The target is a glycosyltransferase family 28 C-terminal domain protein from Bacillota, possibly one domain of a longer chain. The binder is a nanobody, with residues numbered sequentially along each chain rather than by an antibody scheme.

Target sequence: MIFVTVGTHEQQFNRLIKEVDRLKGEGFIQDEVFIQTGYSSYIPQYCEWEKIISYEKMNKLIEGSDVIITHGGPATFMGVFAKGKTPIVVPRQKNLESM

Starting nanobody: QVQLVESGGGSVQAGGSLRLSCAASGYTSGILAIAWFRQAPGKGDERVAVIIKIFGIINYADSVKGRFTISQDNAKNTVYLQMNSLKPEDTALYYCASDARLNDDETTTNWGQGTQVTVSS

This is the structural model for those sequences.
Amino acid sequence: MIFVTVGTHEQQFNRLIKEVDRLKGEGFIQDEVFIQTGYSSYIPQYCEWEKIISYEKMNKLIEGSDVIITHGGPATFMGVFAKGKTPIVVPRQKNLESM
Amino acid sequence: QVQLVESGGGSVQAGGSLRLSCAASGYTSGILAIAWFRQAPGKGDERVAVIIKIFGIINYADSVKGRFTISQDNAKNTVYLQMNSLKPEDTALYYCASDARLNDDETTTNWGQGTQVTVSS
């Protein structure tokens, strides 16, 4: 299982969410994928998603996932490390698509 | 626009090895992922191995784990599939595919034409 979270930051992360969703839809990713979309406006078509998730669900997703991809802040990092896992961190994009 | 050309297919006895190559040309800097797929007659497509370049992730189908290895040479824009301990059930048309960024909002999938692998008992 792959867990993707952009956290709850007000910034838009549509490119990351679109790229993951399209990779799932085209069959490059065949694992189950759950995306926490936060404030991003793109609606995944091929992945399960929620905007905001509870702390309990966050912990279950982290524990149940082989891969964790994040834009998230320090709390997300510490939660992943506390469970003996290392997240893949995607740098934030500074471009016009967030407008 | 990415063009993909496969090579390295052929006939081999069970237990043998082959190395497939997938040479990419064109807009290779936009590639997000490259995968090997295979299709046996009368069966659906199976994703054999994938490199998700944007995340640095490599995954394999359960049927080939421990026998096949995907790798890449970025200087040559080439992805390889090393196939060891080949079985008759590995007989298929093997083809590579890429998903590439076209612009900020669009991606495109490009398919190679494939290379035949035949494994005899």

The site on the target includes a helical stretch from Arg15 to Glu26, rich in charged side chains, and the following loop, which holds Phe28, Ile29 and Gln30. Nearby strands contribute the hydrophobic Val67, Ile69, Ile88 and Val90. Nothing here is measured in a lab: every structure and outcome comes from computer prediction. Each design adds mutations to the running best, initially the starting nanobody, and is compared with it.

What does D105N+T109D do in CDR3? The design is predicted to bind far worse and is set aside. In the starting nanobody, Asp105 makes a backbone hydrogen bond with the target's Arg22, and Thr109 rests against the target's Phe28. The variant has no reliable pose. A carboxylate may be unwelcome beside that aromatic ring, but the two mutations cannot be separated.

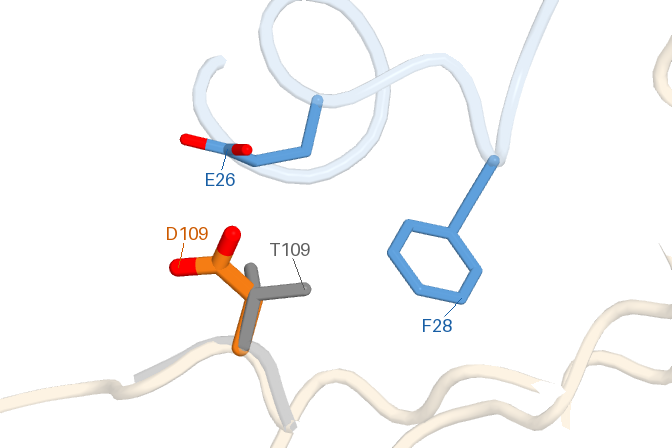
T109D laid onto the earlier pose near the target's Glu26 and Phe28, with the old side chain gray, the new one orange and target residues blue. These views use one predicted model apiece and draw its polar contacts as dashes; a bond that most other predictions lack is treated as absent in the text.

How does I52V+I57V+D104W fare, with two mutations in CDR2 and one in CDR3? It is expected to be a much weaker binder. The two isoleucines only graze hydrophobic target residues, whereas Asp104 forms a salt bridge with the target's Arg15, which tryptophan cannot do. That loss is a plausible cause, though the model cannot place the variant with confidence.

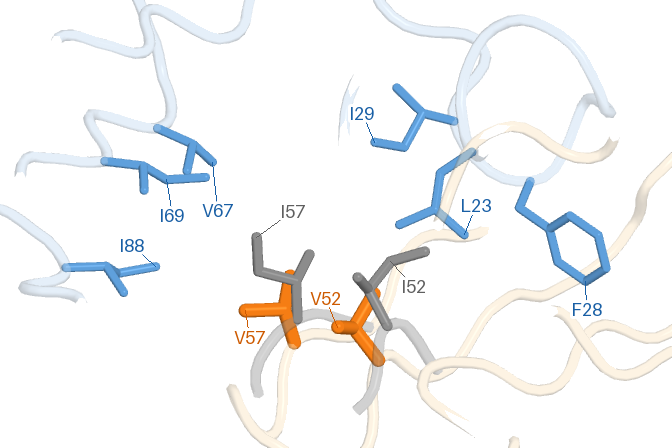
I57V and I52V laid onto the earlier pose, with target residues including Phe28, Ile29, Val67 and Ile88.

What about V50F alone, in CDR2? This design is predicted to bind far worse. Val50 is one of several binder side chains surrounding the target's Phe28. No dependable pose emerges for the variant, but a likely inference is that a second ring does not fit in the space valine fills.

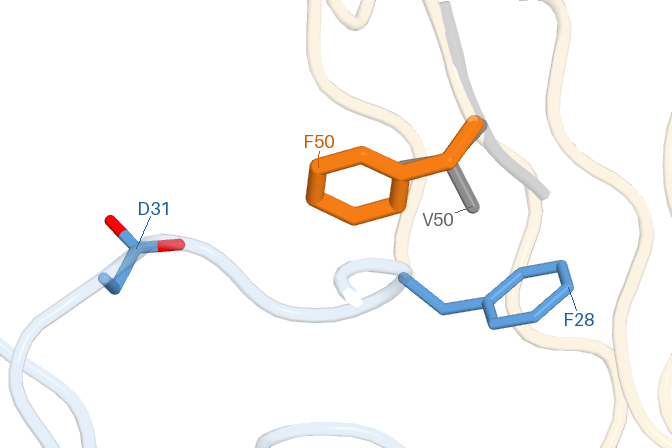
V50F laid onto the earlier pose beside the target's Phe28 and Asp31.

What follows from I34Y+D104Y, in CDR1 and CDR3? A much weaker binder is expected, so the starting nanobody remains the running best. Ile34 hardly reaches the target's Phe28, and the variant's placement is too uncertain to read. This design also trades Asp104, the partner of the target's Arg15, for an aromatic residue. The pattern suggests that the acid matters, although neither design isolates it.

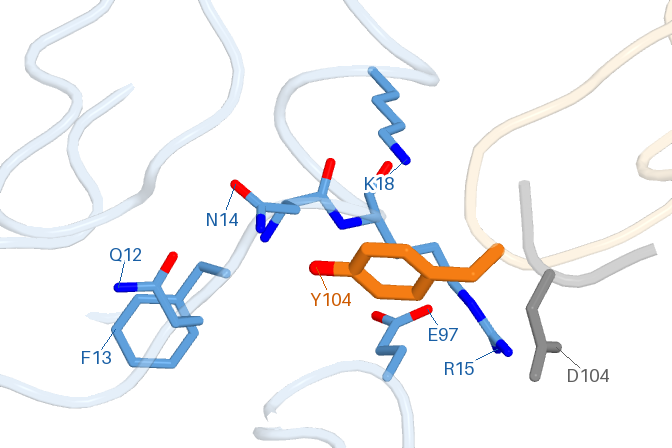
D104Y laid onto the earlier pose, with target residues including Arg15 and Lys18.

How does E106D, in CDR3, compare? It is predicted to bind about equally well and is not kept. Glu106 only brushes the target's Arg22, while the shorter Asp106 forms a salt bridge with it, and the binder's Ile52 gains packing against the target's Ile29. The new contacts bring no clear benefit, perhaps because water competes for surface charges.

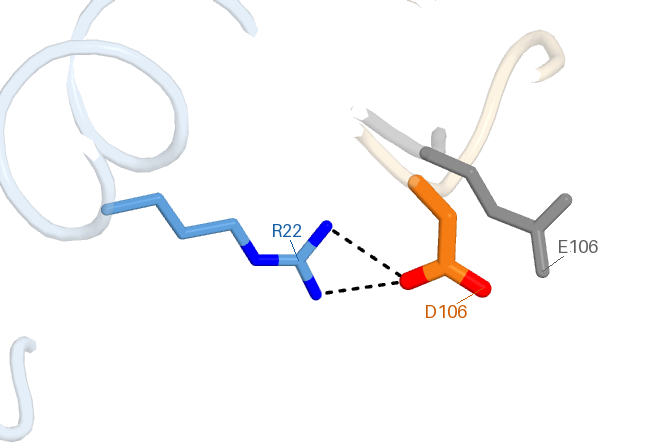
E106D with the target's Arg22.

What happens with N59S+T107Y+T108V, in CDR2 and CDR3? The design is expected to be a stronger binder and becomes the running best. Thr107 scarcely meets the target's Arg22, but Tyr107 lies across the target's Lys18, Glu19 and Arg22 and hydrogen bonds to Glu19. Ser59 gives up a hydrogen bond to the target's Asp31, and Val108 makes little contact.

Elsewhere, the binder's Asp99 gains a salt bridge with the target's Arg22, while Asp105 loses its backbone bond to that residue. Tyrosine is a plausible contributor, since its ring can cover the hydrocarbon stems of charged side chains, but the gain belongs to the three mutations together.

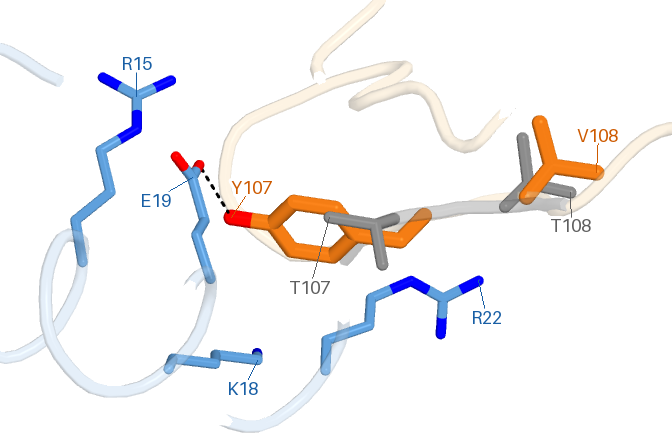
T107Y and T108V with the target's Arg15, Lys18, Glu19 and Arg22.

What is the effect of D99E+T109N in CDR3? The pair is predicted to bind far worse. Glu99 keeps the salt bridge with the target's Arg22 but brings its negative charge close to the target's Glu26. Thr109, which in the running best hydrogen bonds to both residues and packs against the target's Phe28, becomes an asparagine with only slight contact. Repulsion and lost contacts could both contribute.

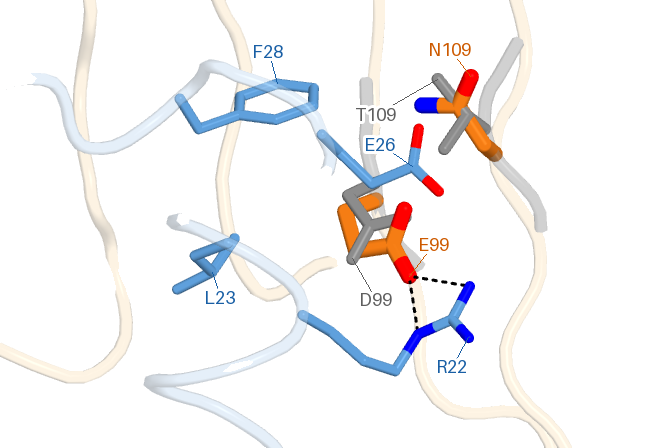
D99E and T109N with the target's Arg22, Leu23, Glu26 and Phe28.

Where does R101K, also in CDR3, leave the design? It is expected to be a much weaker binder. Arg101 forms a salt bridge with the target's Glu19 and lies against the target's Arg15 despite their like charges. Lysine keeps the charge, yet yields no trustworthy pose. Arginine's reach and flat guanidinium group, which can stack on another arginine, may be what counts.

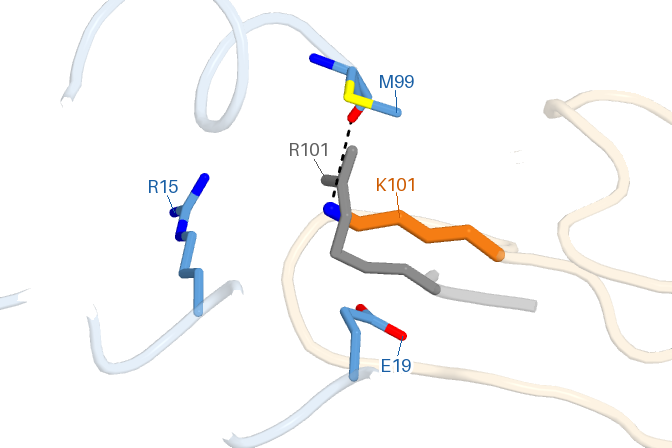
R101K with the target's Arg15, Glu19 and Met99.

How does L32P+T109K turn out, in CDR1 and CDR3? It is predicted to bind far worse. Leu32 packs against the target's Glu19, which proline only skims. Lys109 loses threonine's hydrogen bonds and packing, and forms no salt bridge with the target's Glu26. The binder's Arg47 and Ala97 also lose packing on the target's Phe28, suggesting a disturbed fit that a few new CDR2 contacts do not offset.

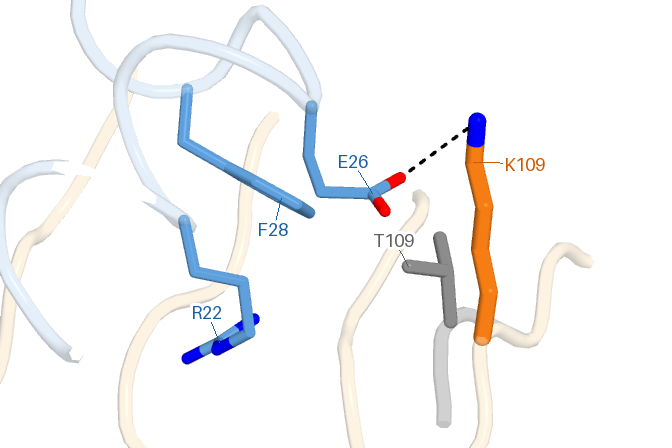
T109K with the target's Arg22, Glu26 and Phe28.

What does D99L do by itself in CDR3? This design is predicted to bind better and takes over as the running best. Leucine gives up the salt bridge with the target's Arg22 but still packs against it and the target's Leu23 and Phe28. A nonpolar side chain probably suits these greasy surfaces better than an acid, especially with the target's Glu26 nearby. The binder's Asp105 also gains a salt bridge with the target's Lys18, and Ile54 and Phe55 add packing.

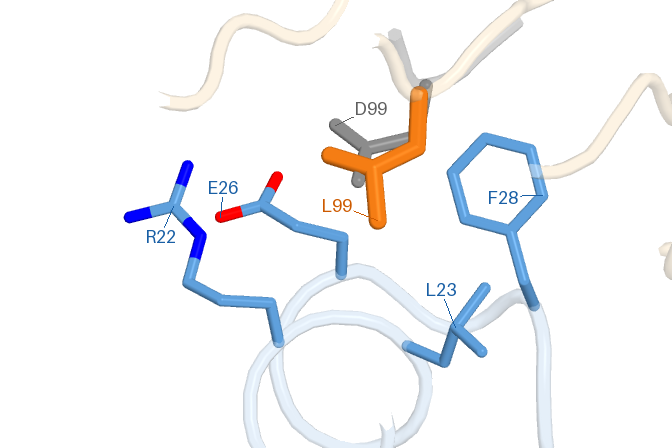
D99L with the target's Arg22, Leu23, Glu26 and Phe28.

What comes of L32T+D105V+V108G, in CDR1 and CDR3? A weaker binder is expected. Thr32 keeps contact with the target's Glu19 and adds a hydrogen bond, but Val105 trades the salt bridge with the target's Lys18 for a backbone hydrogen bond. Gly108 makes little contact and may loosen the loop, which would fit the binder's Ala97 and Thr109 losing their packing on the target's Phe28.

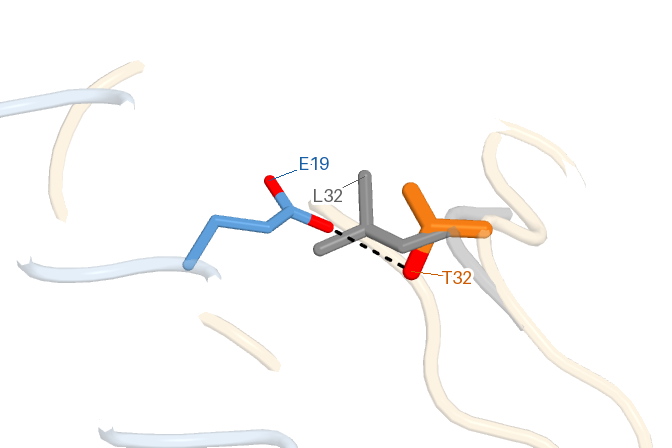
L32T with the target's Glu19.

How does F55L+Y107R, in CDR2 and CDR3, compare? It is predicted to bind worse. Phe55 spans the target's Leu16, Val20, Ile69, Ile88 and Val90, and the smaller leucine keeps only Val20 and Ile69. Arg107 gains a salt bridge with the target's Glu19 but sits near the target's positive Arg15 and Lys18, and the binder's Asp105 loses its bridge to Lys18. Reduced hydrophobic coverage and repulsion are both plausible costs.

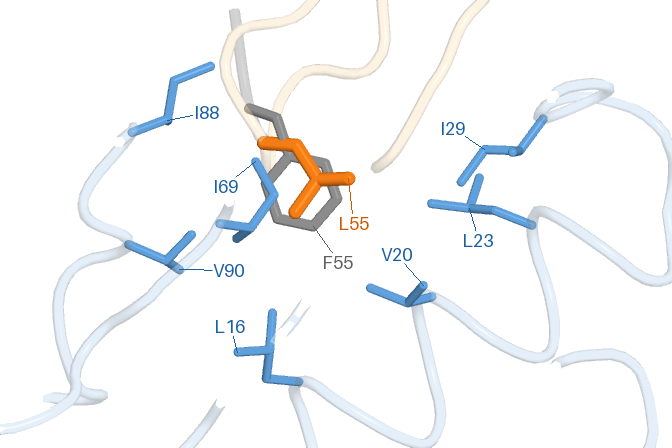
F55L with target residues including Leu16, Val20, Ile69, Ile88 and Val90.

What about I54E+L99K+Y107T, in the same two loops? The design is expected to be a weaker binder. Ile54 packs against the target's Glu19, whereas Glu54 puts a like charge beside it. Thr107 gives up tyrosine's coverage of the helix. Lys99 stops packing on the target's Arg22 but forms a salt bridge with the target's Glu26, apparently too little to compensate.

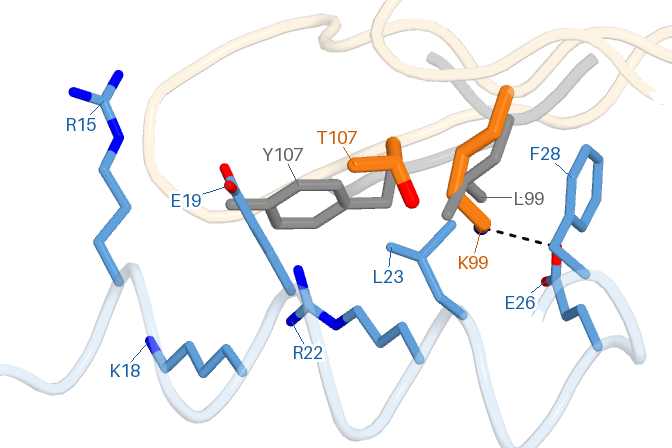
L99K and Y107T with target residues including Glu19, Arg22, Glu26 and Phe28.

What results from A33L+L99N, in CDR1 and CDR3? This pair is predicted to bind far worse. Leu33 keeps alanine's contact with the target's Phe28 and also reaches the target's Leu23, while Asn99 loses Leu23 and hydrogen bonds to the target's Arg22. Some contacts appear elsewhere, but the binder's Leu32, Val50 and Ile54 all lose packing. Extra bulk at position 33 may shift the fit, and a polar residue at 99 may suit it poorly.

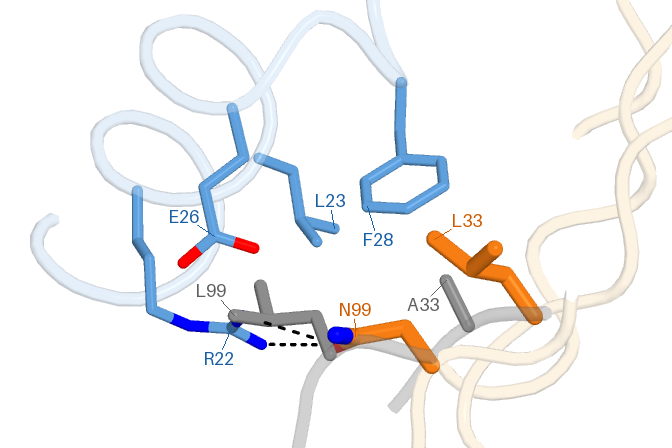
L99N and A33L with the target's Arg22, Leu23, Glu26 and Phe28.

How does V50I+Y107W fare, in CDR2 and CDR3? It is expected to be a weaker binder, so the D99L design remains the running best. Ile50 still meets the target's Phe28, and Trp107 covers the target's Lys18, Glu19 and Arg22. These contacts do not explain the decline, although the binder's Ala33 losing its packing on Phe28 hints at crowding from the larger residue at position 50.

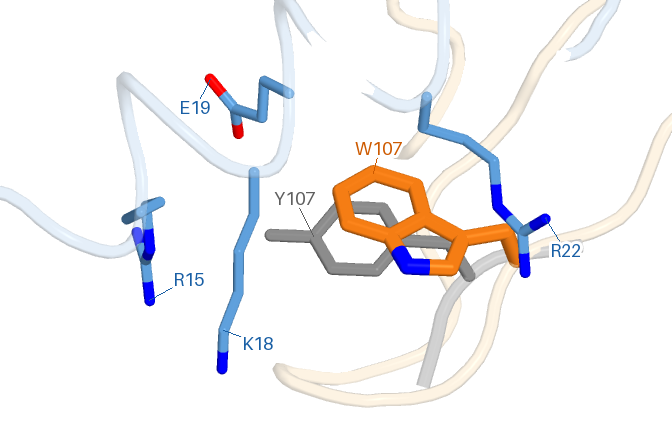
Y107W with the target's Arg15, Lys18, Glu19 and Arg22.

What does L32M+L99I do, in CDR1 and CDR3? It is predicted to bind better and becomes the running best. Met32 keeps leucine's contact with the target's Glu19 and extends to the target's Leu23. Ile99 leaves Leu23 and packs against the target's Arg22, Glu26 and Phe28. The two may share this surface more effectively, though neither is tested alone. The gain comes even as the binder's Arg101 loses its salt bridge with the target's Glu19.

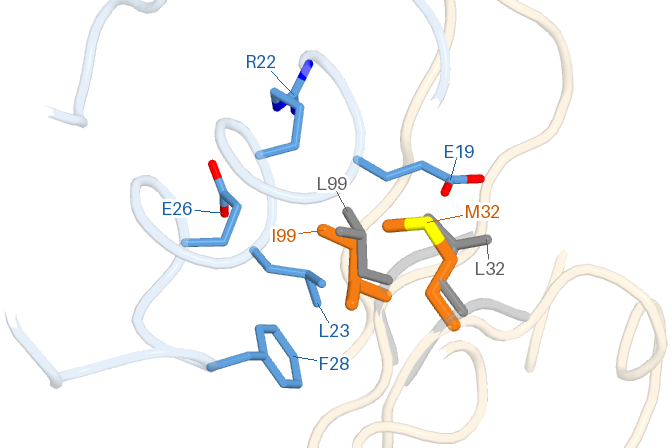
L99I and L32M with the target's Glu19, Arg22, Leu23, Glu26 and Phe28.

That design is the best overall, carrying L32M+N59S+D99I+T107Y+T108V relative to the start. It is predicted to bind far better than the starting nanobody, with moderate confidence in its modelled interface.

Final nanobody: QVQLVESGGGSVQAGGSLRLSCAASGYTSGIMAIAWFRQAPGKGDERVAVIIKIFGIISYADSVKGRFTISQDNAKNTVYLQMNSLKPEDTALYYCASIARLNDDEYVTNWGQGTQVTVSS

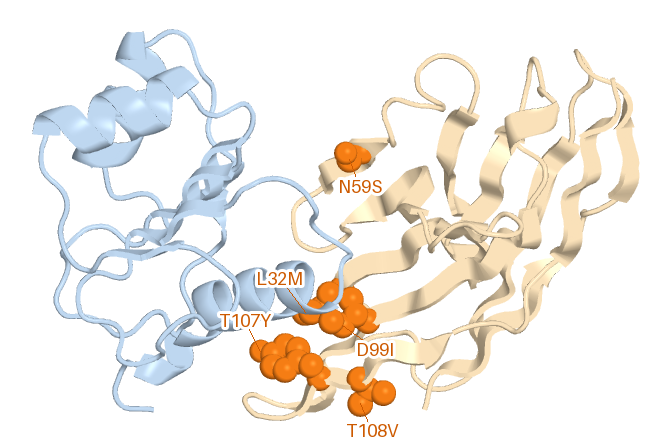
The final complex, with the target pale blue, the binder pale orange and side chains that differ from the start as orange spheres.

For this target, the predictions favor a close, largely nonpolar fit around its Phe28. The binder supplies this with small side chains at Ala33, Ala35, Val50 and Ala97, leucine or isoleucine at position 99, and Thr109, which also hydrogen bonds to the target's Glu26. The framework's Arg47 bonds to the backbone of the target's Phe28, and the binder's Phe55 covers the hydrophobic patch around the target's Val20 and Ile69.

Along the target's helix, the favored designs use a long nonpolar residue at binder position 32, tyrosine at 107, arginine at 101, and acids at 104 and 105 facing the target's Arg15 and Lys18. The predictions argue against extra bulk around the target's Phe28, polar or charged residues at binder position 99, replacing Thr109, and acids beside the target's Glu19 or Glu26. The evidence is most direct at binder positions 50, 99 and 101, where single mutations change the outcome, while the other preferences rest on combined mutations or modelled contacts.